Q: One tyrosine stands out on the target, the RhuM protein from Bacteroidales, because both chains of an antibody Fv reach it at once. The sequences come first, numbered straight along each chain.
Target: MKRGIIIIENKTVSVTGNEVWMTATEIAGLFHAGVPAVNAAIKAVRKSDVLNDYEVCRYMRLENGLHADVYALEIIIPIAFRLNTYCTHVFRRWWKTEKYGRKL
Starting VH and VL: VH: EVKLVESGGDLVKPGGSLKLSCAASGFTFSSFEMSWVRQTPDKRLEWVATIDQFTGNTYYPDSVKGRFTISRDNAKNTLYLQMSSLKSEDTAMYYCARADPRDSSVMAYWGQGTTVTVSS VL: DIELTQSPSSLTVTAGEKVTMSCKSSQSLLNSGNGRLILTWYQQKPGQPPKLLIYWASNRFSGVPDRFTGSGSGRDFTLTISSVQAEDLAVYYCQNNFGLPYTFGAGTKLELK

Structure prediction before any mutation:
């Protein structure tokens, strides 16, 4: 299994790999937001959600051999709606298009 | 249900070699970090080796580094431990363990173990 | 390497008693990024492999009765059994899973009077 990462370049959203698992730092880079703001948003999303935590949050060994908390798309999407940056706007538009069955 | 069955434990002389196997079933084997942990006769637990599910990176404590090699065959759902230059202090019950899905550093499921005795 | 010191080495109790055992780490096991204590407790009954009991110092694994409570801060951890039952007779191990090498305490053996 390879860890999937979301990238925004020139208004285009792309996903590497099959399953998205991103750290708070990677999410902050994606949305051009501060890590503290991303961490606060993660906490808020997890508090308000009754989803199975291990399906959306994991403590995973990364390529450098160290463990880090990583978050699935089910956590990342609500964060994009809680933060107001140019990149979260681009992401939200992409997600709406994906939901209504447009090919990406 | 998760099932882990170790085999290949034996009586060997110091300096000898032995290869342990762990047959896995009840989960998608390729999706999990796997480890070997041993329990010595005095009942102490020692972590022996870990192999990740991504590129097959391996990790060892200094006590076995260079002598033991962990490997996996995802097509056969089998974990291996190749042991060489065996010493009396390697005498133990060897357990195969699978990581927890929420924290890969946590060994959530353990096999029944296979016994390795190193004696002259 | 992170050393874990468990005390006492054994406990003898009467069924229904409250039991507390200690695990002390040579280094803090606090992950400053997420605020979690990366310490695990295992239960091992005679003739059986270890079974996961508590993860992240205080979270019960699936199927673990609520009489088992883990707690701690930084370097000092406790496992409490609020009312010991016969099936709780085992050796209890703590494990550092904060960093490599993973290390285990020597265990606390729980026996019935």
């Amino acid at each position: 299994m390879k860890r999937g990462i979301i990238i925004i370049e020139n208004k285009t959203v792309s996903v590497t790999g099959n399953e998205v698992w991103m750290t708070a730092t990677e999410i902050a880079g994606l949305f051009h937001a501060g890590v503290p703001a991303v961490n606060a948003a993660i906490k808020a999303v997890r508090k308000s959600d009754v989803l199975n935590d291990y399906e959306v949050c994991r403590y995973m060994r990364l390529e450098n051999g160290l463990h880090a908390d990583v978050y699935a798309l089910e956590i990342i999407i609500p964060i994009a709606f809680r933060l107001n940056t140019y990149c979260t706007h681009v992401f939200r538009r992409w997600w709406k298009t994906e939901k209504y069955g447009r090919k990406l | 249900e998760v099932k882990l069955v170790e085999s290949g434990g034996d009586l060997v002389k110091p300096g000898g070699s032995l290869k342990l196997s762990c047959a896995a079933s009840g989960f998608t084997f390729s999706s999990f970090e796997m480890s070997w942990v041993r329990q010595t006769p005095d009942k102490r637990l020692e972590w022996v080796a870990t192999i990740d599910q991504f590129t097959g990176n391996t990790y060892y404590p200094d006590s076995v580094k260079g002598r033991f090699t962990i490997s996996r065959d995802n097509a056969k759902n089998t974990l291996y431990l190749q042991m060489s230059s065996l010493k009396s202090e390697d005498t133990a019950m060897y357990y195969c363990a699978r990581a927890d899905p929420r924290d890969s550093s946590v060994m959530a499921y353990w096999g029944q173990g296979t016994t390795v005795t190193v004696s002259s | 390497d992170i050393e874990l010191t468990q005390s006492p080495s054994s406990l003898t109790v009467t069924a229904g008693e409250k039991v507390t055992m200690s695990c002390k780490s040579s280094q803090s096991l606090l992950n400053s990024g997420n605020g979690r204590l990366i310490l695990t407790w295992y239960q091992q009954k005679p003739g059986q492999p270890p079974k996961l009991l508590i993860y992240w110092a205080s979270n019960r694994f699936s199927g673990v009765p609520d009489r088992f409570t883990g707690s701690g801060s930084g370097r000092d951890f406790t496992l409490t059994i609020s009312s010991v039952q016969a099936e709780d007779l085992a050796v209890y191990y703590c494990q550092n899973n904060f960093g490599l090498p993973y290390t285990f305490g020597a265990g606390t053996k729980l026996e019935l009077k």
What does the antibody do around that tyrosine?

A: The tyrosine is Y59, on a strand of the target. No binding has been measured here; the structures and the effects alike come from a structure prediction model. In the starting model, VH R102 and S104 pair with Y59 backbone to backbone, VH D103 lies against it, and VL N31 hydrogen-bonds to it. Nearby, VH E33 forms a salt bridge with target R61, and VH F54 covers target M1, K2 and M60.

Q: What is the expected affinity change for VL I38D, a mutation in CDR-L1?

A: A large decrease. In the running best, I38 only grazes target Y59. With D38 the model finds no placement it trusts, so there are no new contacts to read. A likely reason is that a charged acid is a poor neighbor for an aromatic ring. The running best keeps I38.

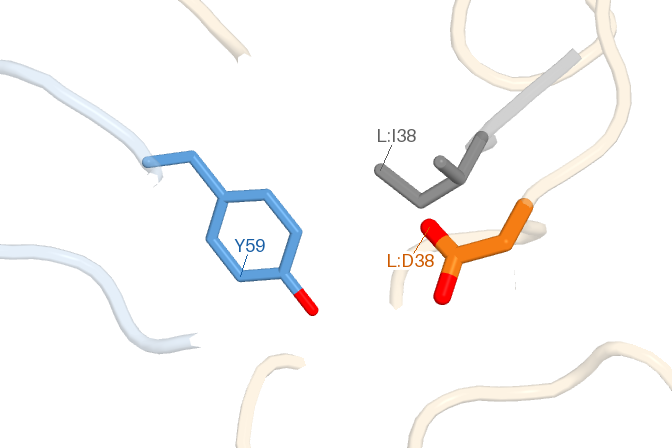
VL I38D, with target residue Y59 drawn; the old side chain is gray, the new one orange and the target blue. The close-ups each come from a single predicted structure, whose polar contacts are dashed; the text follows the consensus of the predictions, so the two can differ.

Q: Could you kindly advise me whether VH S30T/VL R36N/VL I38Y weakens or strengthens the grip of this binder on the target?

A: It weakens it badly, according to the prediction. S30, in CDR-H1, has no steady contact to lose. R36, in CDR-L1, sits near target R46, where two positive charges should repel, and I38 skims Y59. Removing the charge at R36 might look helpful, yet the predicted complex loses its definition. With three mutations together, none can be singled out. The running best is unchanged.

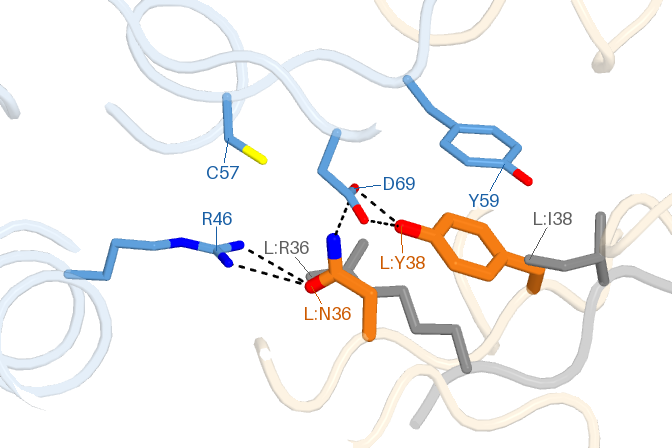
VL R36N and I38Y, with target residues R46, C57, Y59 and D69.

Q: Is the VH Q53R/D103N/VL R36Y variant worse at binding than the running best?

A: Yes, far worse by prediction. Q53, in CDR-H2, just reaches target M1, while D103, in CDR-H3, lies against Y59. The variant has no reliable pose, so the fate of those contacts is unknown. R53 does bring positive charge toward a surface that already holds K2 and R3, which may hurt, but the blame can't be divided among the three. All three original residues stay.

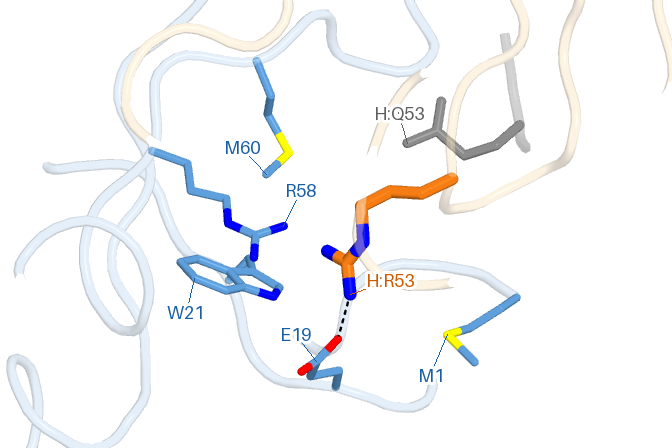
VH Q53R, with target residues M1, E19, W21, R58 and M60.

Q: Rate VH F54E/R102I/VL L100Q as positive, negative, or null for affinity.

A: Null, most likely. E54, in CDR-H2, still rests against M1 and K2 but gives up M60. I102, in CDR-H3, keeps its backbone pairing with Y59 and its contact with Y54, and adds R58. Q100, in CDR-L3, touches R61 as lightly as L100 does. Elsewhere VH S105 gains Y59 and VH P101 loses Y54. Perhaps the acid's attraction to K2 offsets the lost aromatic surface. With no predicted gain, the variant isn't adopted, and F54, R102 and L100 remain.

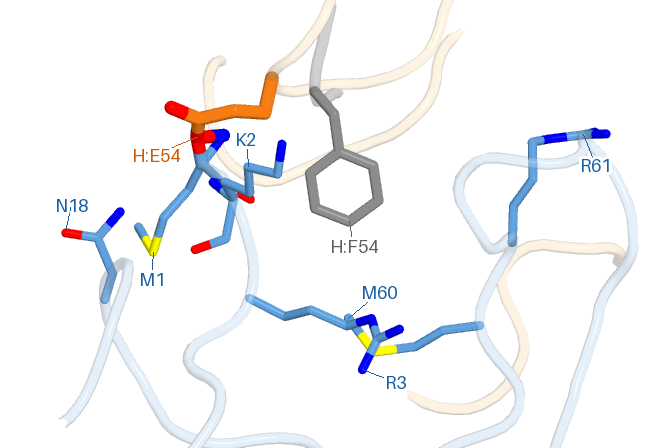
VH F54E, with target residues M1, K2, R3, N18, M60 and R61.

Q: Does VH S104Y, in CDR-H3, make this binder a better binder?

A: No, a much worse one, the model suggests. S104 is a busy residue: its backbone pairs with that of Y59, and its side chain hydrogen-bonds to the backbone of R61 and to H67. With Y104 the confident pose disappears. The probable cause is size, since a bulky ring replaces a small side chain in a closely contacted spot. S104 stays.

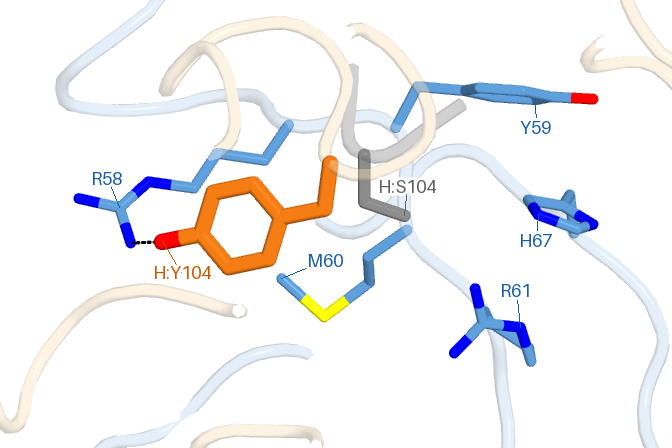
VH S104Y, with target residues R58, Y59, M60, R61 and H67.

Q: What is the expected affinity change for VL I38F?

A: An increase. Where I38 merely grazes Y59, F38 settles against it, and VH F54 also picks up R3. The simplest inference is that a flat, nonpolar ring suits the tyrosine's own ring better than isoleucine does. F38 is carried forward into the running best.

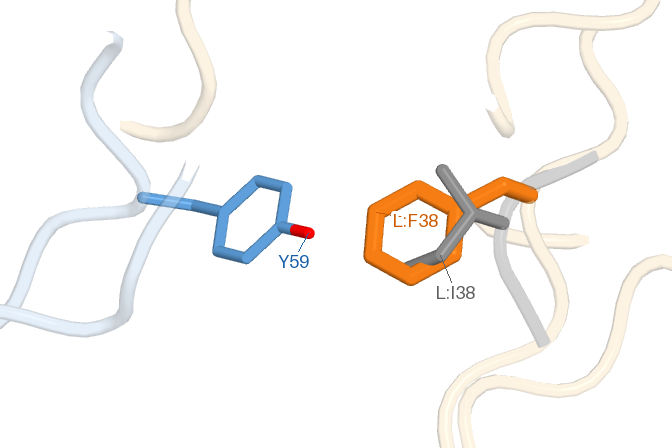
VL I38F, with target residue Y59.

Q: Could you kindly advise me whether VH T55Y/G56E/P101R weakens or strengthens the grip of this binder on the target?

A: It strengthens it, by prediction. In CDR-H2, T55 has no steady contact, whereas Y55 covers L62 and E63. E56, like G56 before it, touches nothing steadily. In CDR-H3, R101 keeps P101's contact with Y54 and extends to R58, despite the like charge there. The new surface under Y55 may well help, but the three mutations arrive together, so the credit stays shared. All three join F38 in the running best.

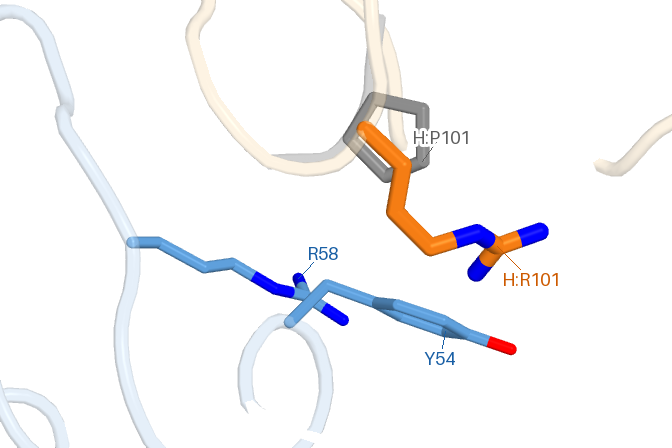
VH P101R, with target residues Y54 and R58.

Q: Is the VH S30F variant worse at binding than the running best?

A: Yes, worse, in the model's estimate. S30 has no steady partner in CDR-H1, and F30 gains one by resting against M1. A new contact would seem to be a benefit, and the listed contacts don't explain why the variant falls behind. S30 stays.

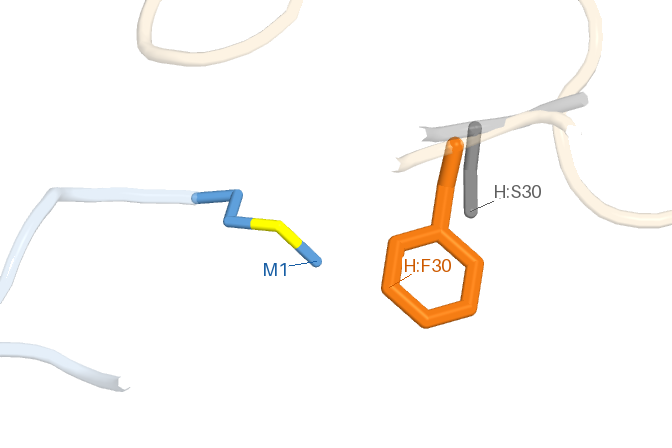
VH S30F, with target residue M1.

Q: Rate VL L100R as positive, negative, or null for affinity.

A: Negative, most likely. R100 does win a hydrogen bond to the backbone of target G65, but its charge also sits close to R61, which L100 barely meets. Meanwhile VH E33 loses its packing against R61. Repulsion between the two arginines probably costs more than the new bond returns. L100 is kept.

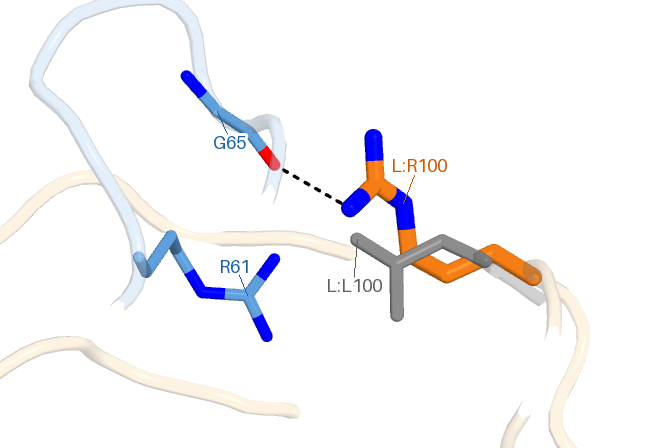
VL L100R, with target residues R61 and G65.

Q: Does VH F54L/Y55R/D103A make this binder a better binder?

A: No, a far worse one, by prediction. Three working contacts are altered at once: F54 against M1, K2, R3 and M60; Y55 against L62 and E63; and D103 against Y59. The model can't place the variant with confidence. Two aromatic rings are gone, which plausibly matters, though no single change can be held responsible. F54, Y55 and D103 remain.

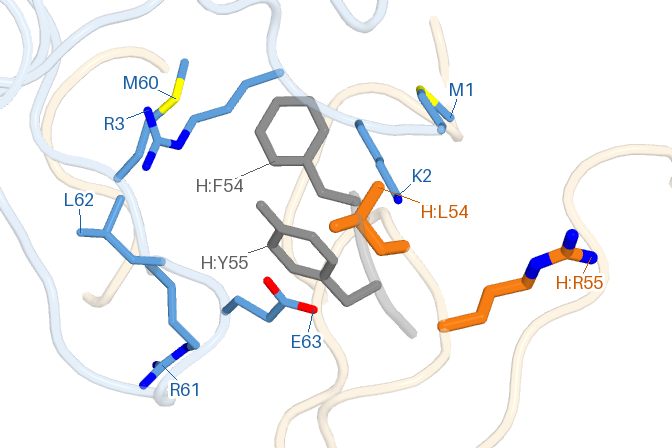
VH F54L and Y55R, laid onto the earlier design's pose, with target residues M1, K2, R3, M60, R61, L62 and E63.

Q: What is the expected affinity change for VH F54W?

A: An increase. W54 keeps K2, R3 and M60, trades M1 for W21, and so reaches a tryptophan on the target. Around it, Y55 gains a hydrogen bond to R3, R101 a salt bridge with E55, and S104 a contact with M60. The larger aromatic surface is the likely source of the gain. W54 enters the running best.

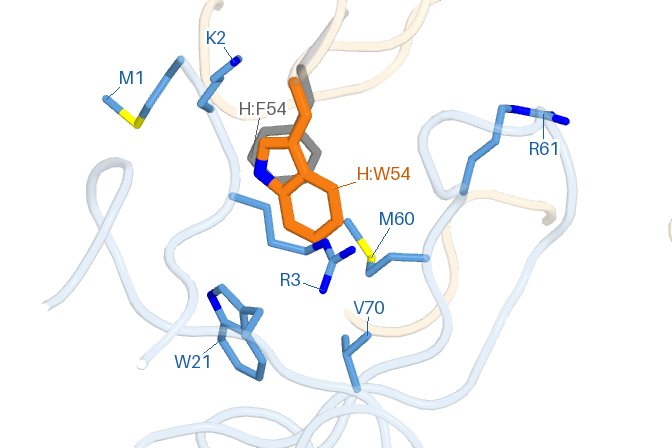
VH F54W, with target residues M1, K2, R3, W21, M60, R61 and V70.

Q: Could you kindly advise me whether VH A99G, in CDR-H3, weakens or strengthens the grip of this binder on the target?

A: It weakens it, the model predicts. Neither A99 nor G99 touches the target steadily, so the effect is indirect. R101 gains packing against R58 but loses its salt bridge with E55, Y55 loses its hydrogen bond to R3, and S104 loses its bond to the backbone of R61. Glycine is more flexible than alanine, which may leave the loop less well held. A99 stays.

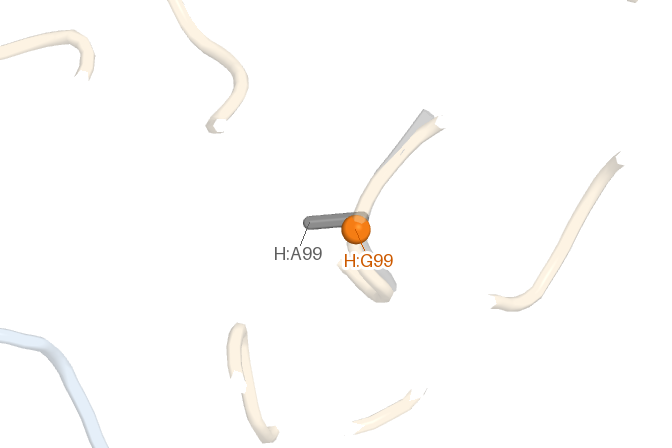
VH A99G, with no target residue close enough to be drawn.

Q: Is the VH N57Y/R102Y/D103Y variant worse at binding than the running best?

A: Yes, far worse by prediction. N57, in CDR-H2, hydrogen-bonds to the backbone of E63; R102 lies against Y54 and pairs with the Y59 backbone; D103 rests against Y59. Once all three are tyrosine, no dependable pose emerges. Crowding by three large rings is a fair guess, but which one does the harm is unclear. The running best keeps N57, R102 and D103.

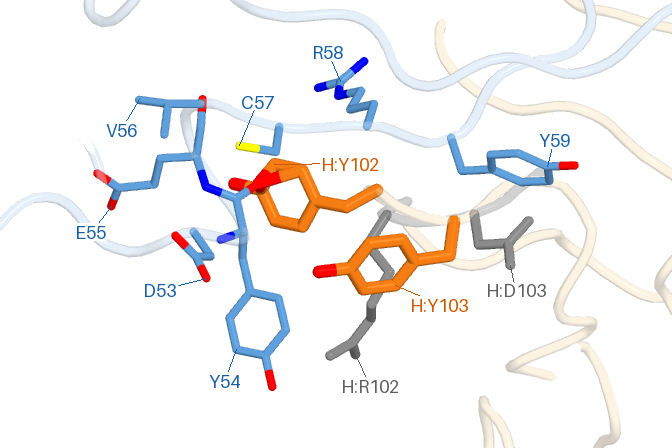
VH R102Y and D103Y, with target residues D53, Y54, E55, V56, C57, R58 and Y59.

Q: Rate VH N57S/S104K/VL N31K as positive, negative, or null for affinity.

A: Strongly negative, most likely. The mutations replace N57's bond to the E63 backbone, S104's network with Y59, M60, R61 and H67, and VL N31's bond to Y59. The modelled complex becomes unreliable. Two added lysines near a surface carrying R58 and R61 may repel it, although the three effects can't be separated. None of the mutations is adopted.

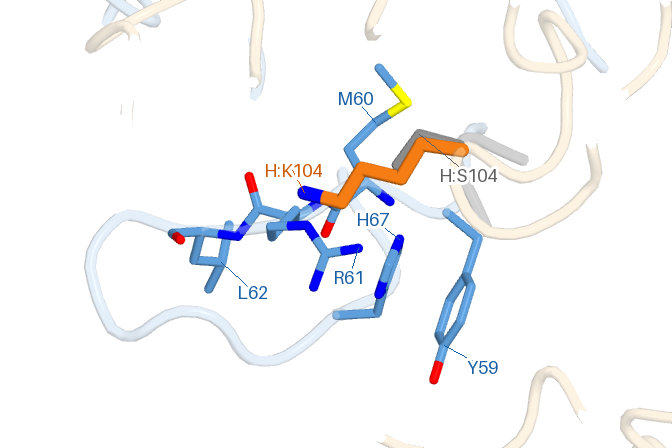
VH S104K, laid onto the earlier design's pose, with target residues Y59, M60, R61, L62 and H67.

Q: Does VH S105L, in CDR-H3, make this binder a better binder?

A: No, a far worse one, by prediction. S105 rests against H67 and bonds to it through its backbone. L105 touches more of the target, namely Y59, R61 and H67, but that backbone bond is gone and the whole pose shifts. W54 leaves R3 and W21 for R58, while Y55 swaps its hydrogen bond to R3 for packing against R3 and M1. The bulkier side chain probably forces the loop to move. S105 stays.

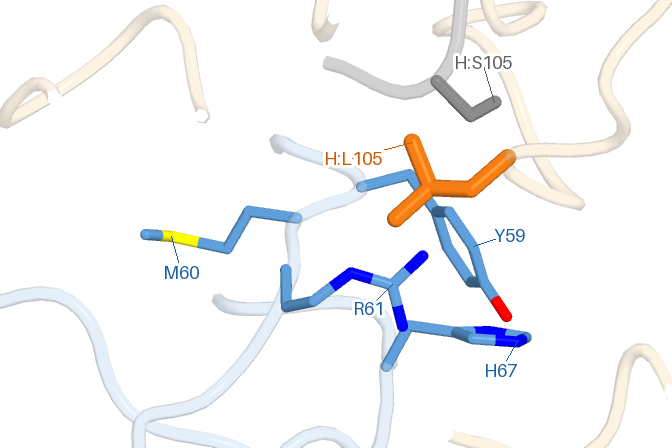
VH S105L, with target residues Y59, M60, R61 and H67.

Q: What is the expected affinity change for VH W54E/R102W/D103V?

A: A large decrease. W54 covers K2, R3, W21 and M60, R102 holds Y54 and the Y59 backbone, and D103 lies against Y59. The variant yields no trustworthy pose. Giving up the tryptophan's broad surface is a plausible cost, but R102W and D103V change alongside it, so the cause stays open. The running best stands.

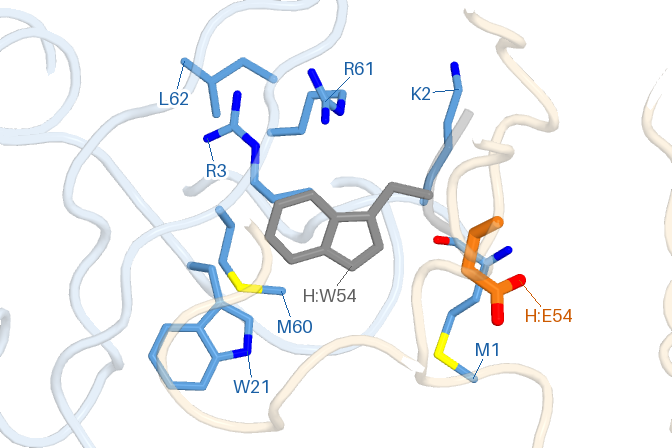
VH W54E, laid onto the earlier design's pose, with target residues M1, K2, R3, W21, M60, R61 and L62.

Q: Could you kindly advise me whether VH Y55N weakens or strengthens the grip of this binder on the target?

A: It weakens it greatly, by prediction. Y55 bonds to R3 and covers L62 and E63; N55 has no steady contact at all. The loss spreads: W54 exchanges W21 for M1, R101 drops its salt bridge with E55, and S104 drops M60. Asparagine is probably too small and polar to replace the ring. Y55 stays.

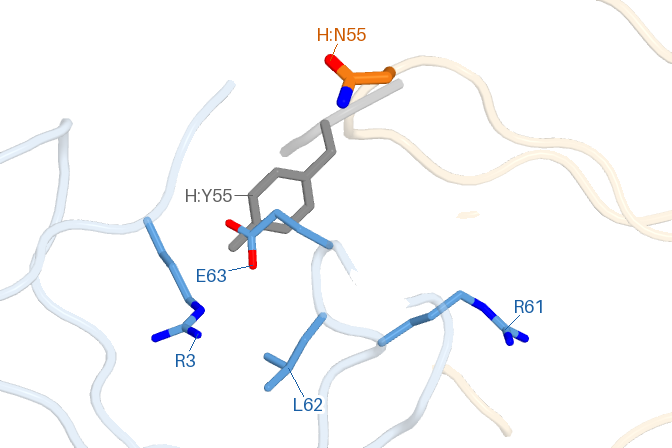
VH Y55N, with target residues R3, R61, L62 and E63.

Q: Which design is the overall best?

A: It's the variant that brought in VH F54W. It also carries VL I38F and VH T55Y/G56E/P101R, and it is predicted to be far better than the start.
Final VH and VL: VH: EVKLVESGGDLVKPGGSLKLSCAASGFTFSSFEMSWVRQTPDKRLEWVATIDQWYENTYYPDSVKGRFTISRDNAKNTLYLQMSSLKSEDTAMYYCARADRRDSSVMAYWGQGTTVTVSS VL: DIELTQSPSSLTVTAGEKVTMSCKSSQSLLNSGNGRLFLTWYQQKPGQPPKLLIYWASNRFSGVPDRFTGSGSGRDFTLTISSVQAEDLAVYYCQNNFGLPYTFGAGTKLELK

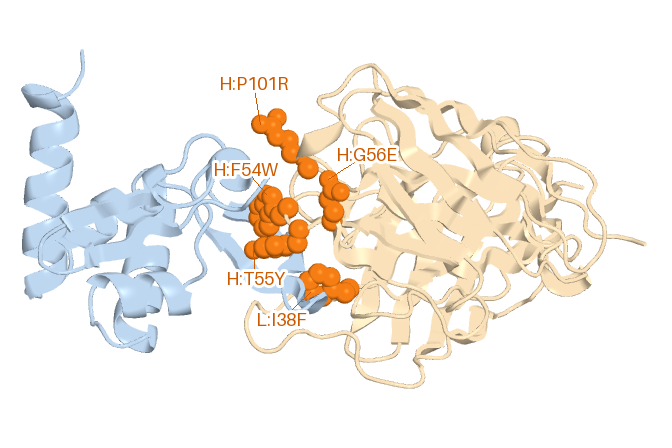
The whole final complex, target pale blue and binder pale orange, with the side chains that differ from the start as orange spheres.

Q: What, then, does this target want from a binder?

A: The predictions favor broad aromatic side chains at VH 54 and 55, over K2, R3, W21, M60, L62 and E63. Tryptophan at 54 beats phenylalanine, and asparagine at 55 fails. At VL 38 they favor phenylalanine against Y59; aspartate fails there, and tyrosine is tried only in company. In CDR-H3, S104 and S105 are best left small, since S104Y and S105L each fail alone, and A99 is better than glycine. D103 and R102 hold Y59 and Y54, but their mutations always come in groups, so their own needs remain uncertain. VH E33, never varied, offers the acid that pairs with R61. What to avoid is extra positive charge near R61, as VL L100R suggests, and bulk at VH S30, where even a new contact doesn't help.